Q: The target is the phosphohistidine phosphatase SixA from Mergibacter septicus: MKIIIMRHGKAVTFSHKDAARTLSEEGIQQAKNQAIYLQQQGIIPHYILVSPYTRTQQTVEYLTQTADFQPSPIIEITADLTPYGDPQVLVDYLYALSTKGIQTILLISHLPLVEYLASSLGVNNYIGFSTATLAILDWNGDPNESAKLIEVKHAN

The starting design is a 94-residue minibinder: MLSREEFLDLLKELADRVAEADRNGDADLADFRDDFEELYENFSHPETQKYMPDFQRDHFLRFAELFINGDGSVDIEDLLERLGFLIHVFENYQ

The two are predicted to dock like this:
């Protein structure tokens, strides 16, 4: 299983509520840049998990509008990808998806959860998740074995 | 060492100052280095482990160390998201 952990693009600093902050113009361009990169690498996510926050939803929107992923990915919104999610719940869900034959999955989330998820998958390297940063992991789907960090791609 | 409530007040005040600096376009993160040194010292105290799991504490200590010793390249949104998380943990600790 290829696991892509992505932080949302840069957001505007002001909104009446943090969860409602939208992507900045820079954040939109970051999402487009990462979509182009995934397309150039021939990486096609068949399954996308995304946080319900506006900035993560907009990130997936611009990513899938820019990259023509075929077949169209299944997109699932989950509160487990908010900043406060339990990374072990996500690891357990990834295992379940691997047993269903999902080969490539993209997760779009926030700090600090993106770091916690990588650590819970057994990646001990510091990744440095800037906005829209992608971490590409290779995992055999065995909960007793660590994932391998293959690549970190910054959006800027 | 700060009490839980004193720690929470420090986190909230720092988050408000960082957010205001970002809104005003005053993004000189070096102004917050001393504040992060204070956080680092308090989080390094062994008794802070009763406020959060060790892995969460270790991740924050690593970030704070990189910020304190770095060239100031840390994004202000990184600070805001990490402070927001700590505030949430401290408010909900049982």
């Amino acid at each position: 299983m290829k696991i892509i952990i992505m932080r949302h693009g840069k957001a505007v600093t002001f909104s009446h509520k943090d969860a409602a902050r939208t992507l900045s113009e820079e954040g939109i361009q970051q999402a487009k840049n990462q979509a182009i990169y995934l397309q150039q690498q021939g990486i096609i996510p068949h399954y996308i998990l995304v946080s319900p926050y506006t900035r993560t939803q907009q990130t997936v929107e611009y990513l899938t509008q820019t990259a023509d992923f075929q077949p169209s990915p299944i997109i699932e919104i989950t509160a487990d990808l908010t900043p406060y999610g339990d990374p072990q719940v996500l690891v357990d869900y990834l295992y379940a998806l691997s047993t269903k034959g999902i080969q490539t999955i993209l997760l779009i989330s926030h700090l600090p959860l993106v770091e916690y998820l990588a650590s819970s998958l057994g990646v001990n390297n510091y990744i440095g998740f800037s906005t829209a940063t992608l971490a590409i992991l290779d995992w055999n789907g065995d909960p007793n074995e660590s994932a391998k960090l293959i690549e970190v791609k910054h959006a800027n | 060492m700060l009490s839980r409530e004193e720690f929470l007040d420090l986190l909230k005040e720092l988050a408000d100052r960082v957010a205001e600096a970002d809104r005003n376009g005053d993004a000189d993160l070096a102004d917050f280095r001393d504040d992060f040194e204070e956080l680092y010292e308090n989080f390094s105290h062994p008794e802070t482990q009763k406020y959060m799991p060790d892995f969460q504490r270790d991740h924050f200590l690593r970030f704070a160390e990189l910020f304190i010793n770095g060239d100031g390249s840390v994004d202000i949104e990184d600070l805001l998201e990490r402070l927001g998380f700590l505030i949430h943990v401290f408010e909900n600790y049982q």

How does it sit on the target?

A: All structures and binding outcomes here are computed, not measured. Helix 5 of the binder presents Glu77, Asp78 and Glu81 to a basic patch formed by target Arg7, Arg21 and Arg55, while Asp75, in a binder loop, pairs with target Lys10. Further along the helix, Arg82 pairs with target Glu115, and Phe85 nestles among target Pro83, Tyr84, Pro112 and Tyr116. From binder helix 4, Phe55, Gln56 and His59 gather around that same Tyr116.

Q: What happens to predicted binding in the first trial, Ala19Ile?

A: It likely goes up, and this becomes the working design. Neither alanine nor isoleucine at this helix 1 position touches the target consistently, so contacts don't explain the gain.

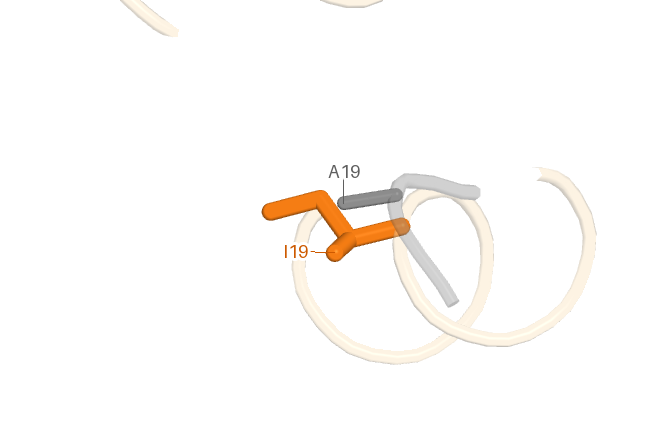
Ala19Ile, with the old side chain gray and the new one orange; target residues, blue in close-ups, are too distant to appear here. In every panel, a dashed line is a polar contact in that particular model; some don't hold up in repeat predictions, and the text doesn't count them.

Q: Does Glu77Pro bring stronger predicted binding than the working design has?

A: No, modelled binding weakens sharply, so Glu77 stays. The glutamate pairs with target Arg21 and hydrogen-bonds to the backbone of target Ala11, whereas proline only grazes target Arg7 and Lys10. Binder Asp75 also loses its salt bridge, and binder Glu81 its hydrogen bond to the target Leu111 backbone. Removing the charge probably unsettles this whole network.

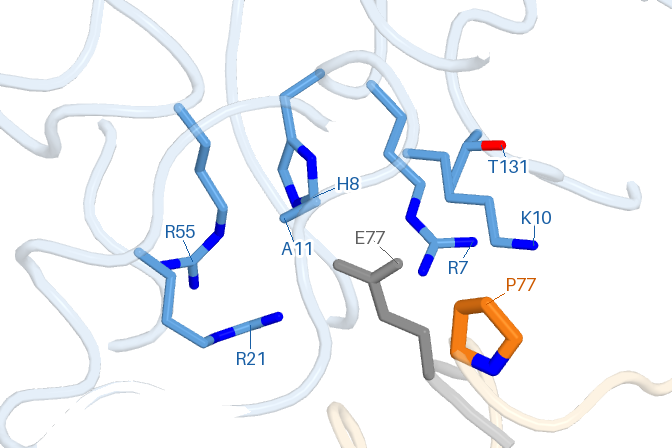
Glu77Pro, with target Arg7, Lys10, Ala11 and Arg21.

Q: If the binder carried Arg23Trp, would it be expected to bind more strongly?

A: No, predicted binding stays about the same, and the mutation is dropped. Arg23, on helix 1, rests against target Phe14, which tryptophan hardly reaches despite its large ring. Binder Glu81 gains contact with target Leu111, to no evident benefit.

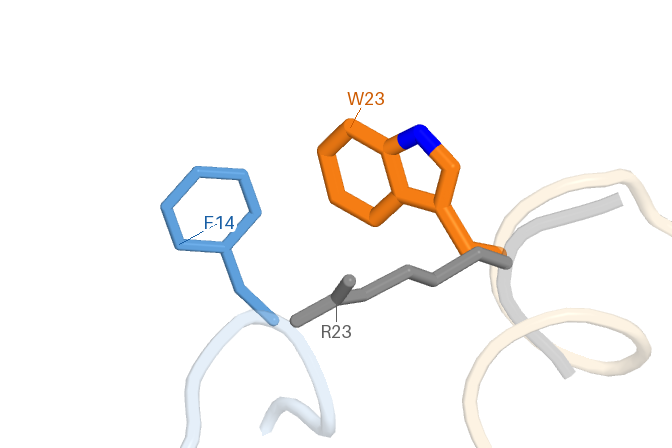
Arg23Trp, with target Phe14.

Q: What does Glu81His do to the computed affinity?

A: It lowers it greatly in the prediction, so Glu81 is retained. This glutamate forms salt bridges with target Arg7, Arg21 and Arg55, and hydrogen-bonds to target His8 and the Leu111 backbone. The histidine variant cannot be placed reliably. A mostly neutral ring presumably cannot replace a carboxylate among arginines.

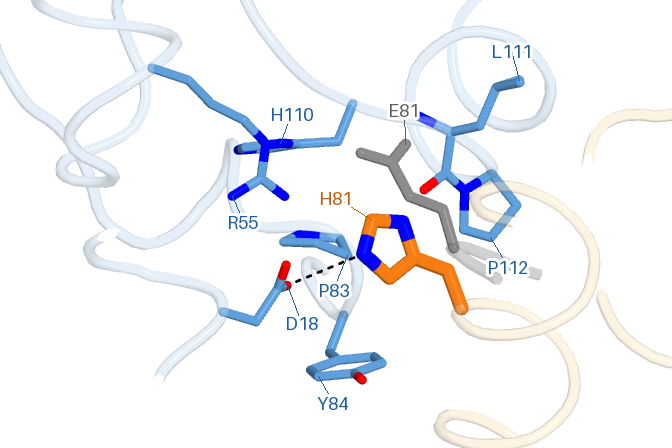
Glu81His, with target Arg55, His110 and Leu111.

Q: True or false: compared with the working design, Arg23Leu changes predicted binding very little.

A: True, and it is not adopted. Leucine gives up the arginine's contact with target Phe14 and finds no lasting replacement, which suggests that this contact contributes little.

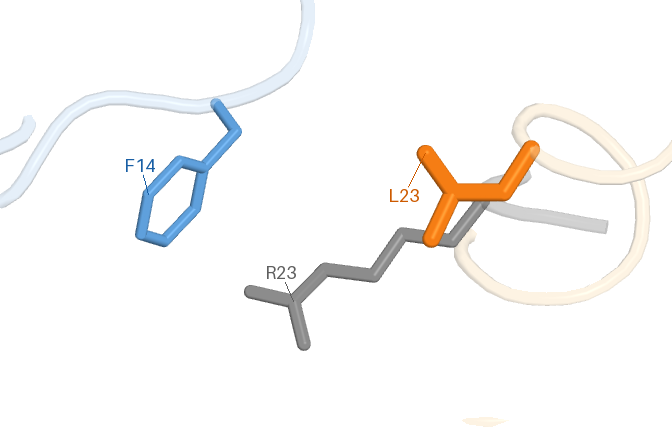
Arg23Leu, with target Phe14.

Q: What is the expected effect of Phe55Tyr?

A: It is expected to enhance binding, and joins the working design. Both rings lie against target Pro87 and Tyr116 from helix 4, while elsewhere binder Leu80 gains contact with target Phe14. Tyrosine preserves the aromatic packing, but its hydroxyl shows no new hydrogen bond, so the cause of the gain is unclear.

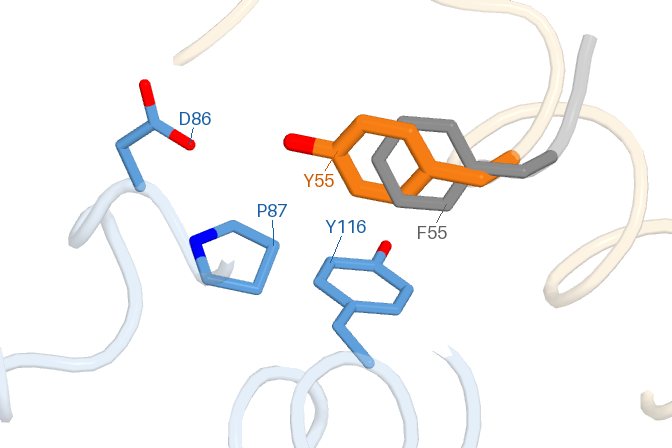
Phe55Tyr, with target Asp86, Pro87 and Tyr116.

Q: What happens to modelled binding with Gln56Arg, next door?

A: It likely falls a long way, so Gln56 stays. Both side chains lean on target Tyr116, and the contacts leave the drop unexplained. Arginine's extra length or positive charge may be unwelcome here.

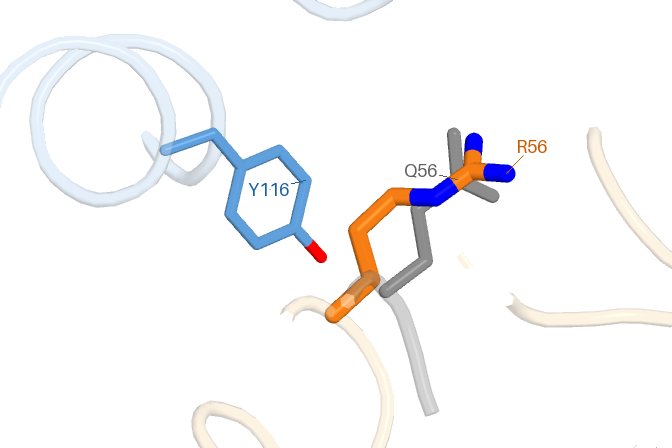
Gln56Arg, with target Tyr116.

Q: Does Leu80Arg+Glu81Trp bring stronger predicted binding?

A: No, it comes out far weaker, and neither mutation is kept. In the working design, Leu80 touches target Phe14, and Glu81 engages target Arg7, Arg21 and His8. The variant has no dependable modelled position. Replacing an acid with a bulky ring and adding positive charge near a basic patch could both hurt, but this trial cannot separate them.

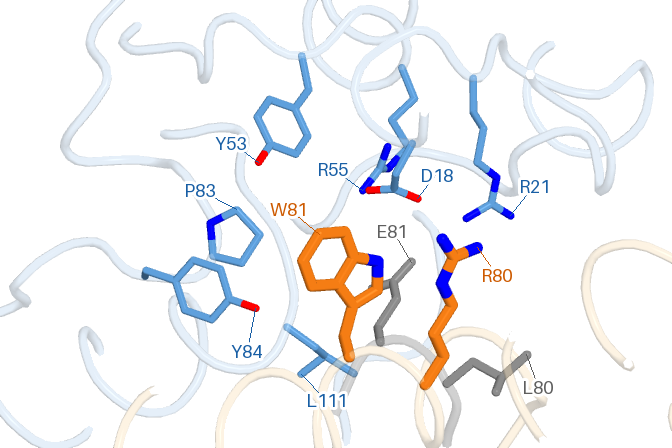
Leu80Arg+Glu81Trp, with target Asp18, Arg21, Arg55 and Tyr84.

Q: If the binder carried Glu77Arg, would its computed binding get stronger?

A: No, it is predicted to weaken severely, so the working design stands. Glu77 pairs with target Arg21, and an arginine in its place would plausibly be repelled. The variant's placement is too uncertain to describe new contacts.

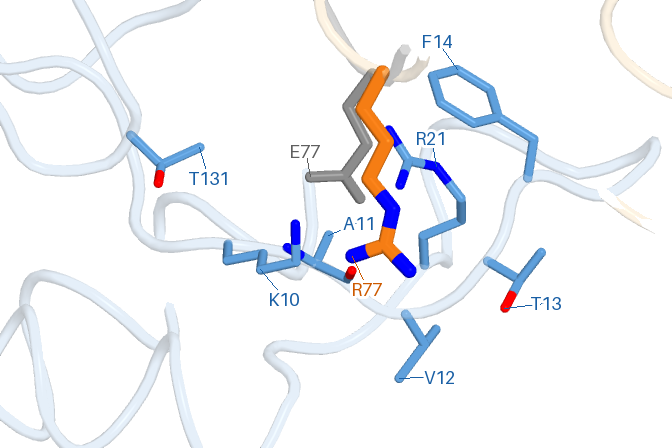
Glu77Arg, overlaid on the earlier design's pose, with target Lys10, Ala11 and Arg21.

Q: What does Asp78Phe+Gly84Thr do to predicted affinity?

A: It lowers it, and both helix 5 mutations are discarded. Phenylalanine keeps the aspartate's contact with target Leu111 and adds target Gly128 and Phe129, but forfeits the salt bridge to target Arg7, which binder Glu77 picks up. Binder Gly84 only brushes target Tyr84, whereas threonine meets target Phe14. The binder also loses its salt bridges from Asp75 to target Lys10 and from Glu81 to target Arg21, along with Arg82's packing on target Leu111. The disturbed charge network may be responsible, though neither mutation can be blamed alone.

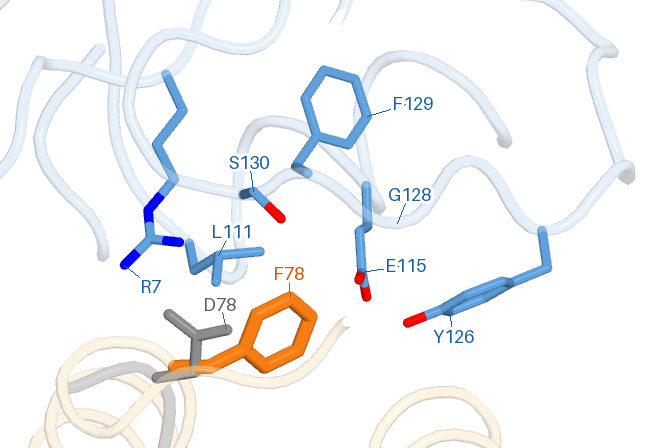
Asp78Phe, with target Arg7, Leu111, Gly128 and Phe129.

Q: True or false: Gly84Leu changes modelled binding very little.

A: False; predicted binding improves, and Leu84 enters the working design. Where glycine skims target Tyr84, leucine packs against target Asp18. Binder Glu77 gains contact with target Ala11, while binder Leu80 leaves target Phe14. Leucine may fill spare room at the interface, and it also suits a helix better than glycine does.

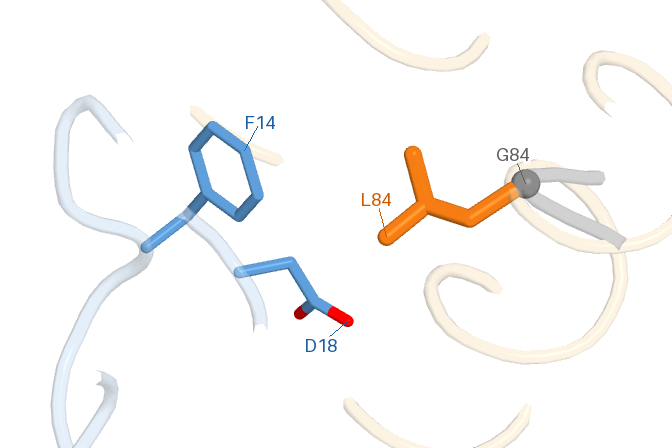
Gly84Leu, with target Phe14 and Asp18.

Q: What is the expected effect of Leu66Arg+Asp75Glu?

A: Stronger binding is expected, and both are carried forward. The partners are unchanged: position 66 on helix 4 lies against target Tyr126, and loop position 75 pairs with target Lys10. Arginine can interact favorably with an aromatic ring, and glutamate reaches further than aspartate, but either mutation or both could account for the gain.

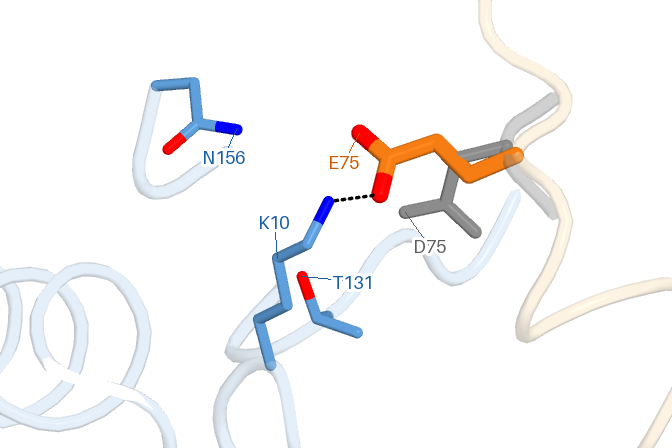
Asp75Glu, with target Lys10, Thr131 and Asn156.

Q: What happens to predicted binding in the Glu77Asp variant?

A: It likely stays put, and Glu77 remains. The shorter acid loses the contacts with target Ala11 but keeps the salt bridge to target Arg21, while binder Glu81 gains a hydrogen bond to the target Leu111 backbone. Charge appears to matter more than length here.

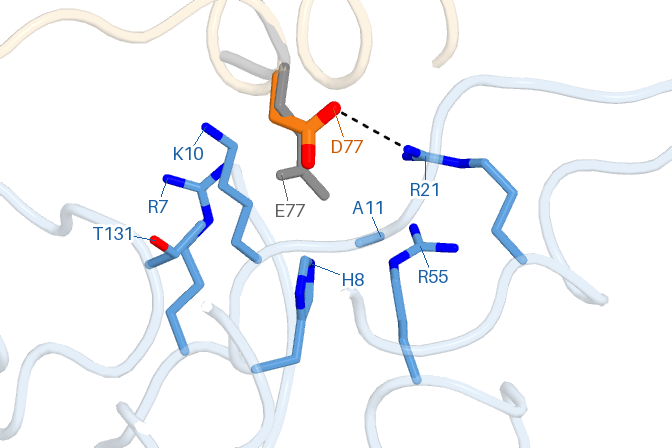
Glu77Asp, with target Arg7, Ala11 and Arg21.

Q: Does Glu77Lys bring stronger computed binding?

A: No, predicted binding weakens, so it is set aside. Lysine lies along target Ala11 and Val12, without the glutamate's backbone hydrogen bond or its salt bridge to target Arg21. Binder Glu81 also loses its pairing with target Arg55, though binder Arg23 gains contact with target Thr13. Together with proline, arginine and aspartate, this points to a preference for negative charge.

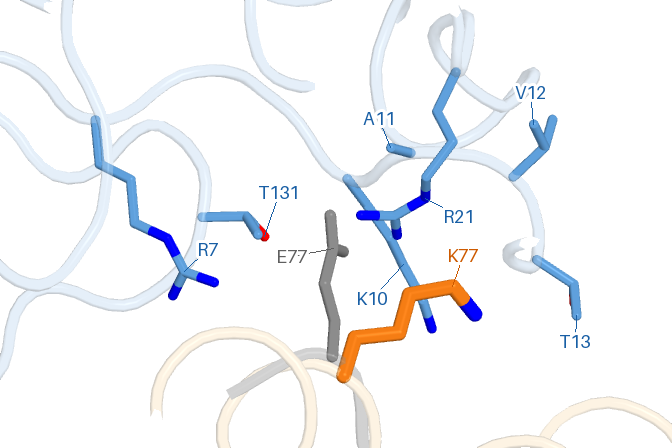
Glu77Lys, with target Ala11, Val12 and Arg21.

Q: If the binder carried Ile19Val, would modelled binding get stronger?

A: No, it is predicted to stay much the same, so Ile19 is kept. In the current working design, Ile19 does touch target Phe14, and the smaller valine does too, apparently well enough. Binder Arg23 trades a hydrogen bond to that residue's backbone for packing against it, and binder Leu80 picks up target Thr13.

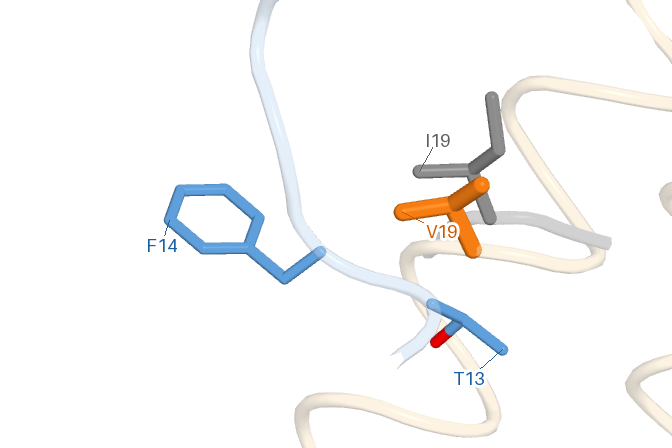
Ile19Val, with target Thr13 and Phe14.

Q: What does Asp78Ser do to the expected affinity?

A: Nothing meaningful; computed affinity holds steady, and Asp78 stays. Serine replaces the salt bridge to target Arg7 with a hydrogen bond and loses contact with target Leu111. Binder Glu75 may compensate, since it now pairs with target Arg7, touches target Ser130 and hydrogen-bonds to the target Thr131 backbone.

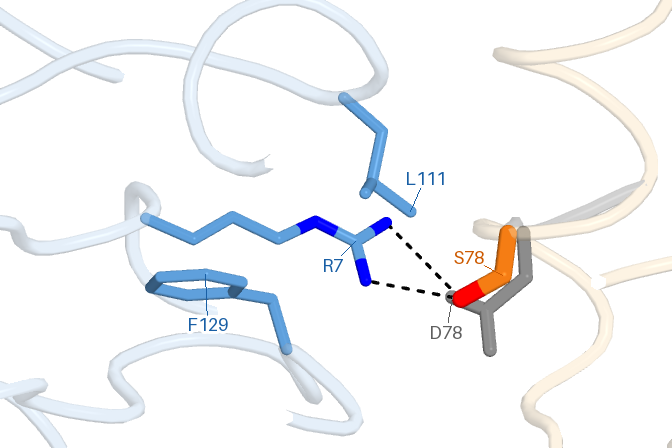
Asp78Ser, with target Arg7, Leu111 and Phe129.

Q: True or false: Arg82Lys changes predicted binding very little.

A: True, so the working design keeps Arg82. Both side chains run along target Leu111 and form a salt bridge with target Glu115. A long chain with a positive tip seems sufficient.

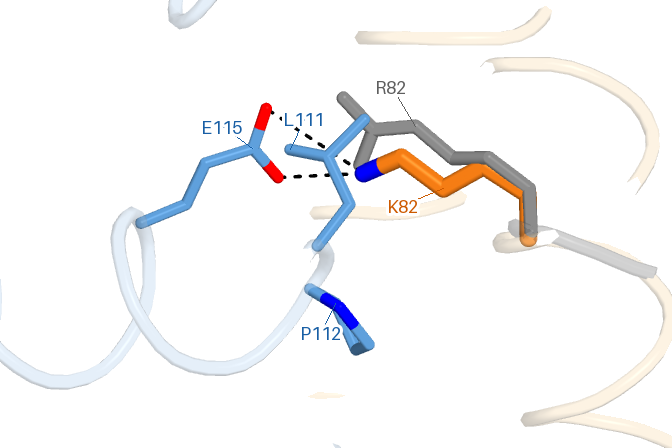
Arg82Lys, with target Leu111, Pro112 and Glu115.

Q: What is the expected effect of Leu84Ile?

A: No appreciable effect is expected, and Leu84 remains. Isoleucine keeps the contact with target Asp18 and adds one with target Phe14, so an extra contact need not mean a better design.

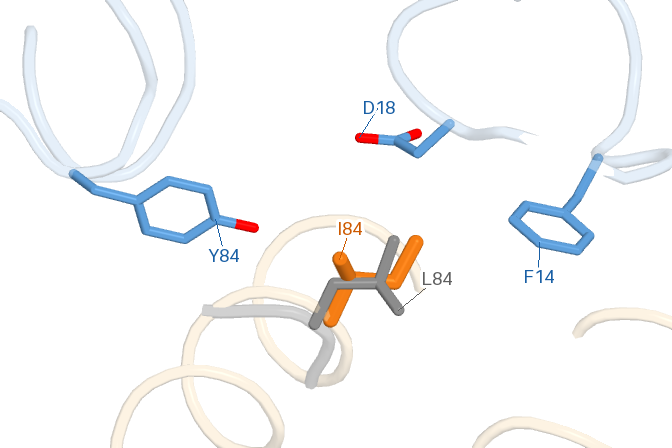
Leu84Ile, with target Phe14, Asp18 and Tyr84.

Q: Which design comes out best overall?

A: The one carrying Ala19Ile+Phe55Tyr+Leu66Arg+Asp75Glu+Gly84Leu. It is predicted to bind far better than the starting design, and its interface is modelled with confidence.

Its sequence is: MLSREEFLDLLKELADRVIEADRNGDADLADFRDDFEELYENFSHPETQKYMPDYQRDHFLRFAERFINGDGSVEIEDLLERLLFLIHVFENYQ

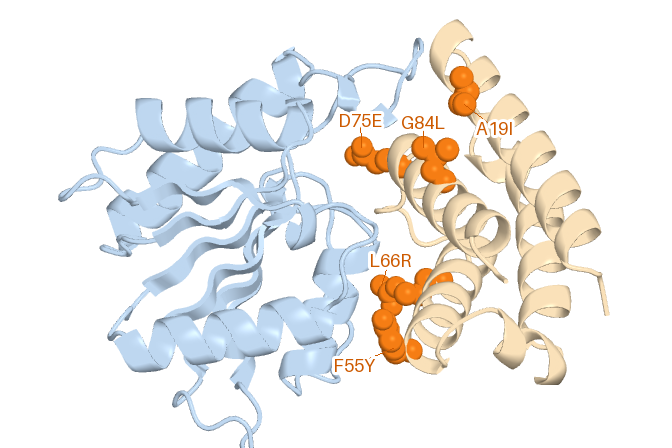
The final complex, with the target pale blue, the binder pale orange and the side chains that differ from the start as orange spheres.

Q: What does this target want from a binder?

A: The predictions favor acids facing its basic patch: glutamate at binder position 81 among target Arg7, Arg21 and Arg55, and either acid at 77. Binder Glu75 pairs with target Lys10, while position 78 tolerates serine. Binder position 82 takes arginine or lysine opposite target Glu115.

Around those charges, they favor a binder with tyrosine at 55, isoleucine or valine at 19, and leucine or isoleucine at 84. Binder Arg66, against target Tyr126, is supported only together with Glu75, and position 23 seems permissive. Binder His59, Phe85 and His88 cover the surface around target Tyr84 and Tyr116 in both the starting and final designs, though no trial tests them.

The changes they disfavor in the binder are proline or a positive charge at 77, histidine at 81, arginine at 56, and the bulky combinations Leu80Arg+Glu81Trp and Asp78Phe+Gly84Thr, each of which takes an acid away from the target's basic patch.